Designing a nanobody against a type 1 fimbrial protein

The target was a type 1 fimbrial protein from Pseudomonadota, possibly a single domain of it.

Target sequence: MNGNAANPTVLLPAVSSTVLTSAGATAGTTSFTVGVSGCVAPTTTTQAIKTVFVGNQVTAAGNLGNTGTATNVALQLLDPATPTVPFNLGNAGGYAASGLTLPVGATSASHDFAVQYISEPGGATAGSVLGSVQYAVSYL

Starting nanobody, 116 residues: EVQLQASGGGLVQAGGSLRLSCAASRSLSEFYPMGWYRQAPGKQRELVASIFNDDYEYYPDSVKGRFAISRDNAENTVYLQMNSLKPEDTAVYYCNTRDRGYPDFWGQGTQVTVSS

Numbering runs sequentially along each chain, without an antibody scheme. All structures and outcomes here came from modelling, so they are plausible predictions that remain untested.

The site centred on two stretches of the target, one around T29 and the other from L78 to T84. The binder's CDR2 bridged them: D54 hydrogen-bonded to target G28 and T29, while F52, Y56 and Y58 lay across target T29, S31, L78, P80, A81 and P83. Binder P33 (CDR1), L47 (framework) and R98 (CDR3) also met the second stretch. Every swap was in the binder, and each mutant was compared with the parent, the best design up to then.

Mutant 1. With N53S+D104E, predicted binding increased over the starting design. In CDR2, N53 had only grazed target T26, whereas the smaller serine hydrogen-bonded to its backbone. In CDR3, D104 had no steady contact, but glutamate, one carbon longer, reached target T84 and hydrogen-bonded to it. Binder R98 also gained a bond to that residue's backbone. Either swap could have helped, and both were carried forward.

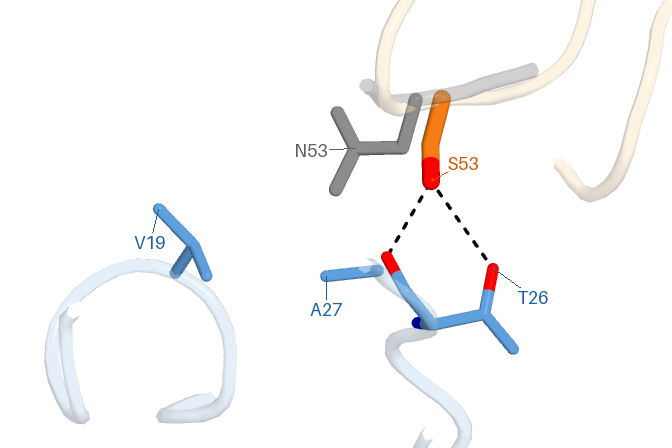
N53S beside target V19, T26 and A27, with the old side chain gray, the new one orange and target residues blue. These views use one predicted model apiece and draw its polar contacts as dashes; only those that persist from model to model count as bonds in the text.

Mutant 2. For D54Y+Y56L, modelled binding weakened sharply. The parent's D54 had bonded to the target backbone at G28 and T29, and Y56 had covered target T29, S31 and P80. The mutant had no reliable docking position. A bulky ring probably suited the aspartate's close polar fit poorly, though leucine may have contributed.

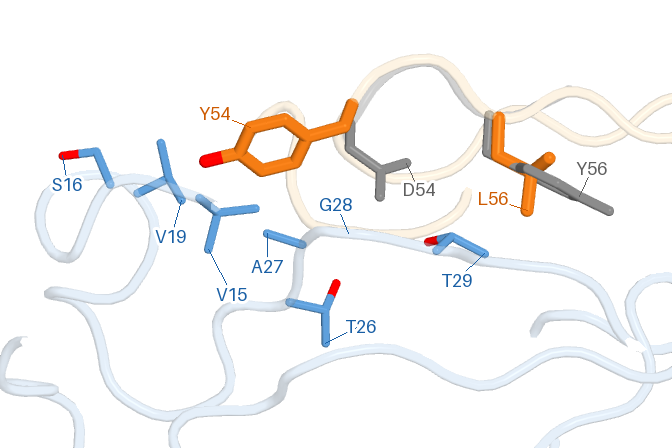
D54Y+Y56L overlaid on the parent's pose, near target A27, G28 and T29.

Mutant 3. Y32T+D54V was predicted to be a much weaker binder than the parent. Y32 in CDR1 had merely brushed target G24, so suspicion fell on valine, whose side chain cannot form the aspartate's hydrogen bonds. No dependable complex emerged.

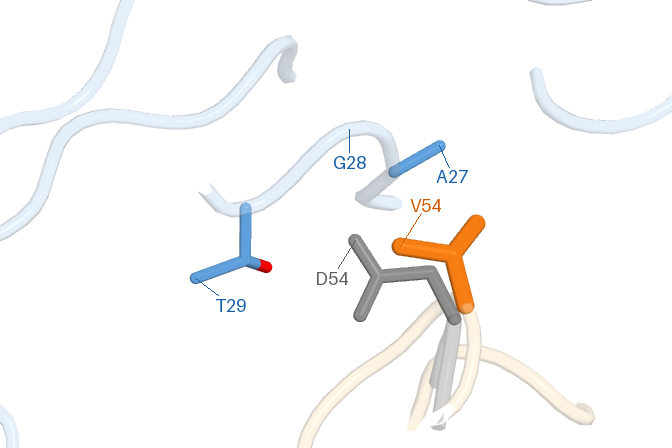
D54V overlaid on the parent's pose, beside target A27, G28 and T29.

Mutant 4. With S53L+D54Y+Y56N+Y58S, binding was expected to fall steeply. These swaps removed the polar groups facing target T26, G28 and T29, along with two rings resting on target P80. The model could not place the binder confidently, and no single swap could be blamed.

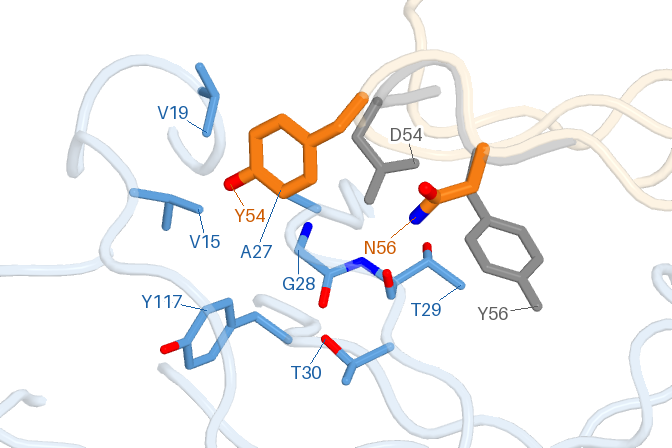
D54Y and Y56N overlaid on the parent's pose, near target A27 through T30.

Mutant 5. For Y56F+R100L, predicted binding weakened. Phenylalanine, lacking the tyrosine hydroxyl, kept target T29 and S31 but lost P80. In CDR3, leucine touched target G24 as arginine had. Binder D54 also lost a hydrogen bond to target T29, so a looser CDR2 fit was one possible cause.

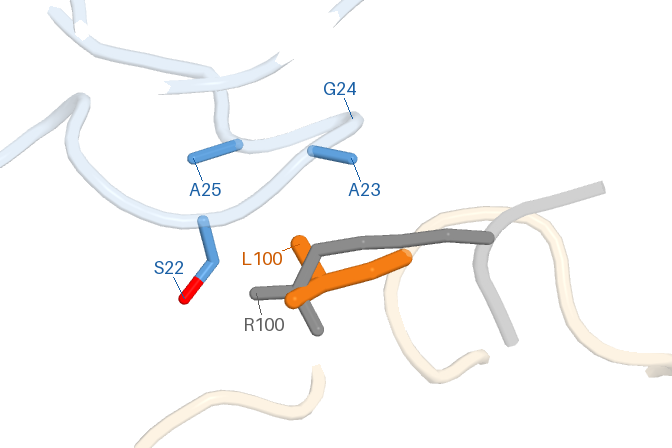
R100L beside target S22, A23, G24 and A25.

Mutant 6. Y56M+R98S was a far weaker binder in the prediction, with no trustworthy pose. Flexible methionine replaced the flat ring over target T29, S31 and P80. Serine was probably too short to reproduce R98's packing and backbone bond at target T84.

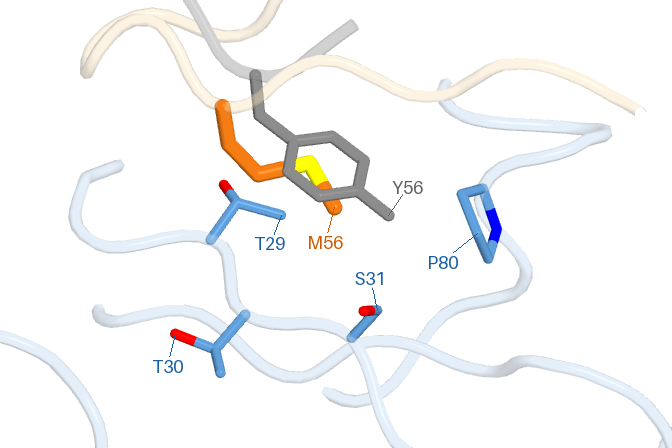
Y56M near target T29, S31 and P80.

Mutant 7. With S50V+Y56N, expected binding dropped far below the parent's. S50 in CDR2 had rested against target P83, where branched valine may have been crowded. Small, polar asparagine offered little to replace the ring on target P80. The binder's placement became uncertain.

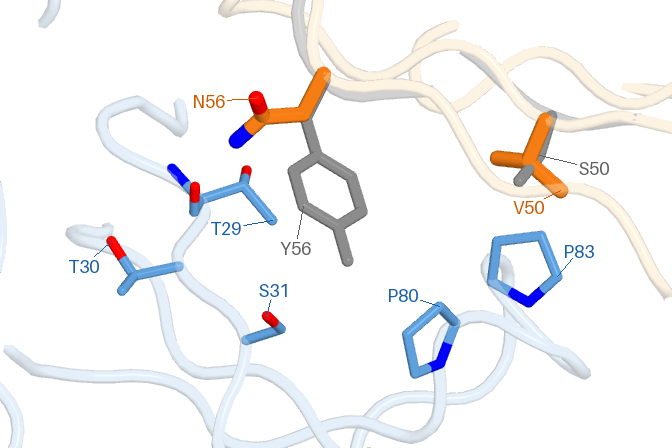
S50V+Y56N overlaid on the parent's pose, near target T29, S31, P80 and P83.

Mutant 8. For F31L+P33V+Y56F+R100L, computed binding declined. Binder position 31 made no steady contact before or after. V33 still met target P83, F56 kept the tyrosine's partners, and position 100 shifted from target G24 to A25. The losses lay elsewhere, as binder S50 left target P83 and F52 left target T29, perhaps reflecting a small shift in fit. The parent stayed.

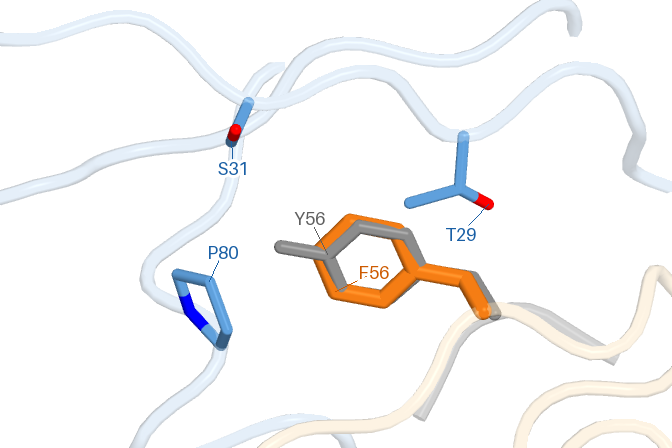
Y56F with target T29, S31 and P80.

Mutant 9. S53R+R98K was predicted to be the stronger binder. Serine had bonded to the backbone of target T26; the much longer arginine reached the backbone of V19, in a target helix, and lay against V19 and A27. Lysine preserved R98's contacts with target T84. The added reach plausibly helped, even though binder D54 lost its bonds to target T29. This mutant became the parent.

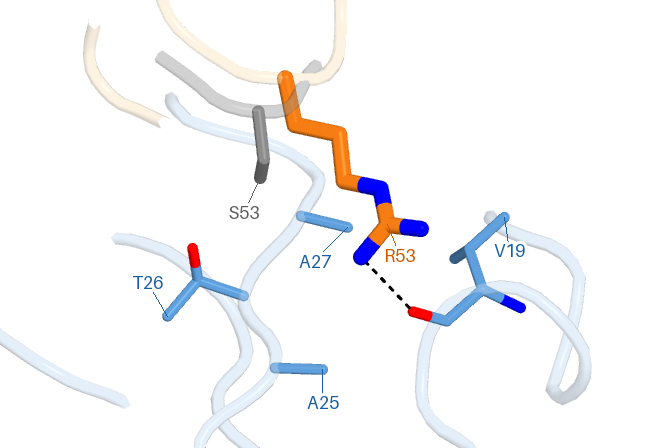
S53R among target V19, A25, T26 and A27.

Mutant 10. With P33L+Y56T, predicted binding decreased greatly, and no convincing pose remained. P33 had sat against target P83 and T84, where leucine may have been too large. Threonine was probably too short to span target T29, S31 and P80 as tyrosine had.

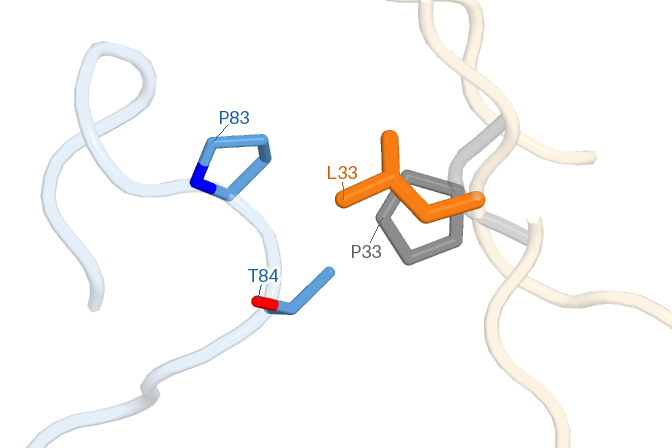
P33L overlaid on the parent's pose, beside target P83 and T84.

Mutant 11. For Y32N+P33V, modelled binding strengthened. Y32 had lacked a steady contact, but asparagine, whose amide both donates and accepts hydrogen bonds, bonded to the target backbone at G24 and T26 and to the T26 side chain. Valine kept target P83 but let go of T84, and binder D54 regained its bonds to target T29. The new polar network seemed the likeliest cause, though it was not isolated. Both swaps were kept.

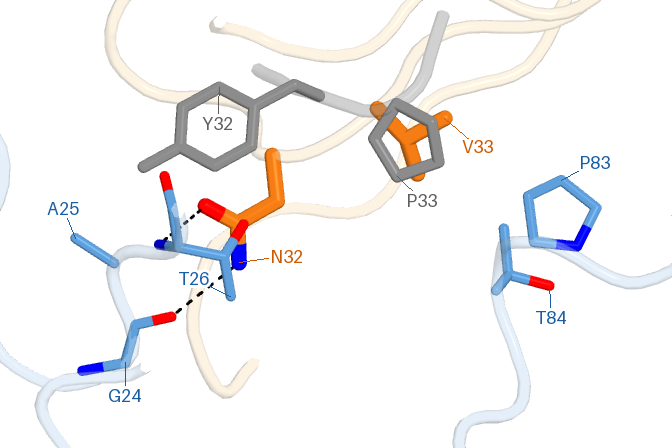
Y32N+P33V with target G24, A25, T26, P83 and T84.

Mutant 12. S50P+D54R+Y56H+R100T was expected to bind far more weakly than the parent. Proline could have distorted the start of CDR2, arginine reversed the charge and added bulk at target G28 and T29, and histidine offered a smaller, more polar ring. Threonine shortened the side chain that had lain along target S22, G24 and A25. Without a credible pose, these effects could not be separated.

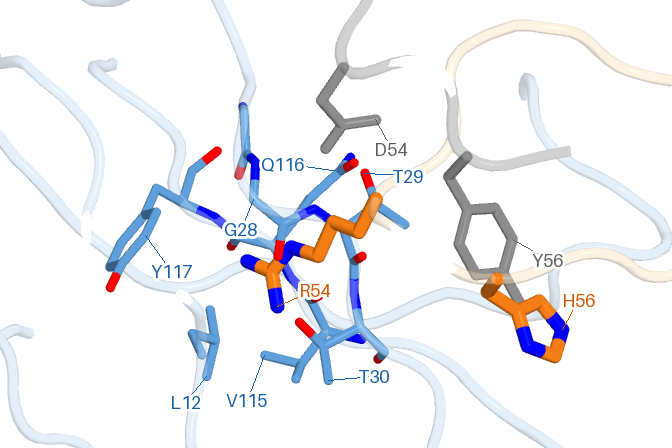
D54R and Y56H overlaid on the parent's pose, near target A27 through T30 and Q116.

Mutant 13. With Y56R+Y58V, predicted binding fell heavily, and the docking was unresolved. Both tyrosines had lain against target P80, with Y58 also covering target A81. Aromatic faces pack well on proline rings, an arrangement that arginine and valine probably could not reproduce.

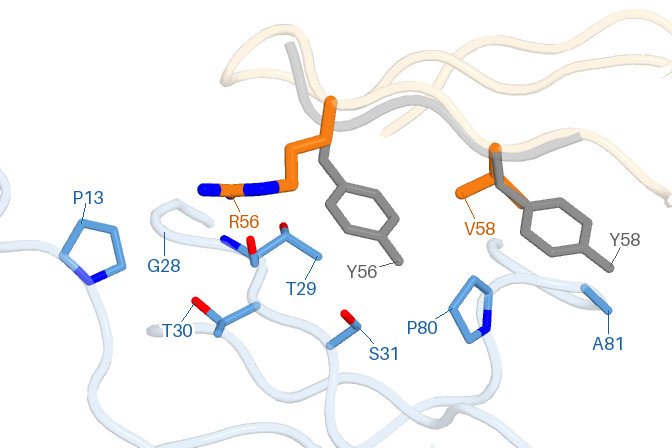
Y56R+Y58V overlaid on the parent's pose, near target T29, S31, P80 and A81.

Mutant 14. For Y56L+K98H, computed binding weakened. Leucine held target T29 but lost S31 and P80, suggesting that a hydrophobic side chain also needed a ring's breadth here. Histidine touched target T84 as lysine had. Binder R53 regained contact with target A27 but lost its bond to V19. Neither swap was kept.

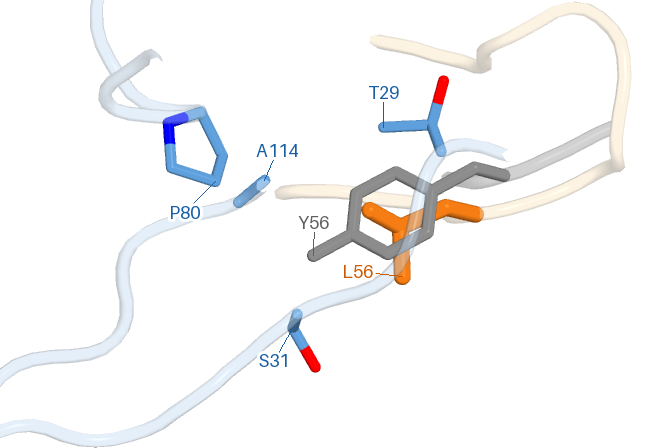
Y56L with target T29, S31 and P80.

Mutant 15. Y56F+K98R+R100L+P103R was the stronger binder in the prediction and replaced the parent. F56 kept the tyrosine's partners, R98 stayed on target T84, and L100 retained target G24 and A25 while losing S22. Position 103 made no steady contact as either residue. The gain appeared at unchanged binder Y102, which hydrogen-bonded to target Q76 and lay against P86, perhaps because replacing the neighbouring proline let CDR3 resettle. Y56F+R100L had fared worse in mutants 5 and 8, so the pair's effect apparently depended on its surroundings.

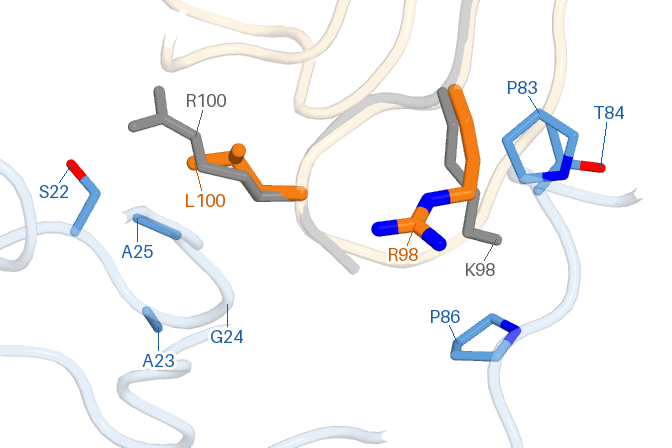
K98R and R100L near target G24, A25, T84 and P86.

Mutant 16. With S50M+R53H+Y102E+E104V, binding was expected to decrease sharply, and no pose was reliable. Methionine added bulk near target P80 and P83, and histidine lacked arginine's reach toward target V19. Glutamate removed the ring from target P86, while valine could not hydrogen-bond to target T84. Any of these might have contributed.

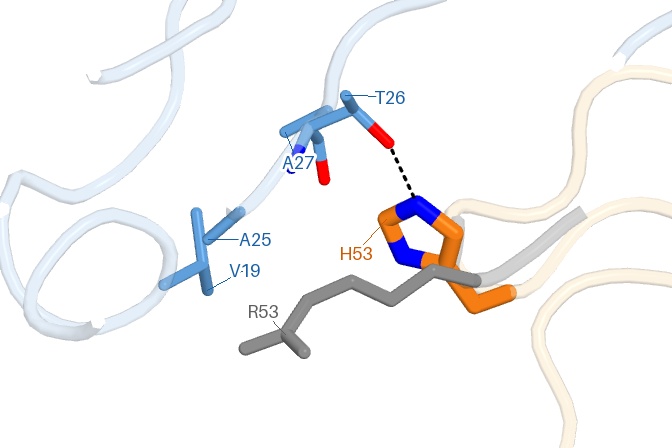
R53H near target V19, A25, T26 and A27.

The best design was mutant 15, with a confidently modelled interface and predicted binding far stronger than at the start. It differed from the starting nanobody by Y32N+P33V+N53R+Y56F+R100L+P103R+D104E, position 98 having returned to arginine.

Final sequence: EVQLQASGGGLVQAGGSLRLSCAASRSLSEFNVMGWYRQAPGKQRELVASIFRDDFEYYPDSVKGRFAISRDNAENTVYLQMNSLKPEDTAVYYCNTRDLGYREFWGQGTQVTVSS

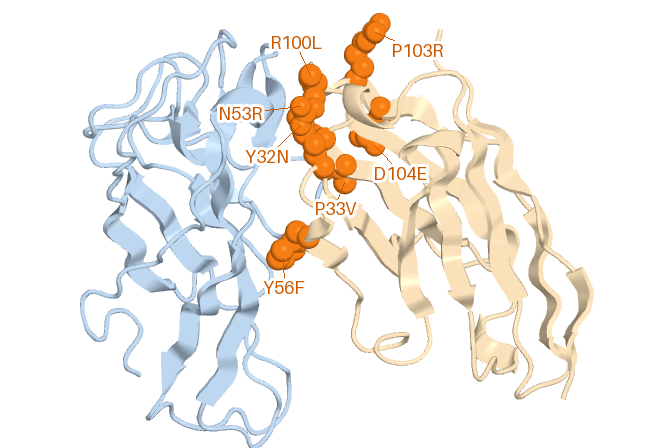
The final complex, with the target pale blue, the binder pale orange and side chains that differ from the start as orange spheres.

For this target, the predictions favored polar side chains that reach exposed backbone: binder N32 at target G24 and T26, R53 at target V19, and D54 at target G28 and T29. They also favored broad rings over the target's proline-rich loop, with tyrosine or phenylalanine at 56 alongside the retained F52 and Y58, and compact proline or valine at 33 against target P83. In CDR3, the preferred arrangement put arginine or lysine at 98 and glutamate at 104 against target T84, with Y102 bridging target Q76 and P86.

The predictions argued against replacing D54, putting anything but tyrosine or phenylalanine at 56, or changing the small S50. Every such mutant was expected to bind more weakly, although each carried other swaps that may have shared the blame.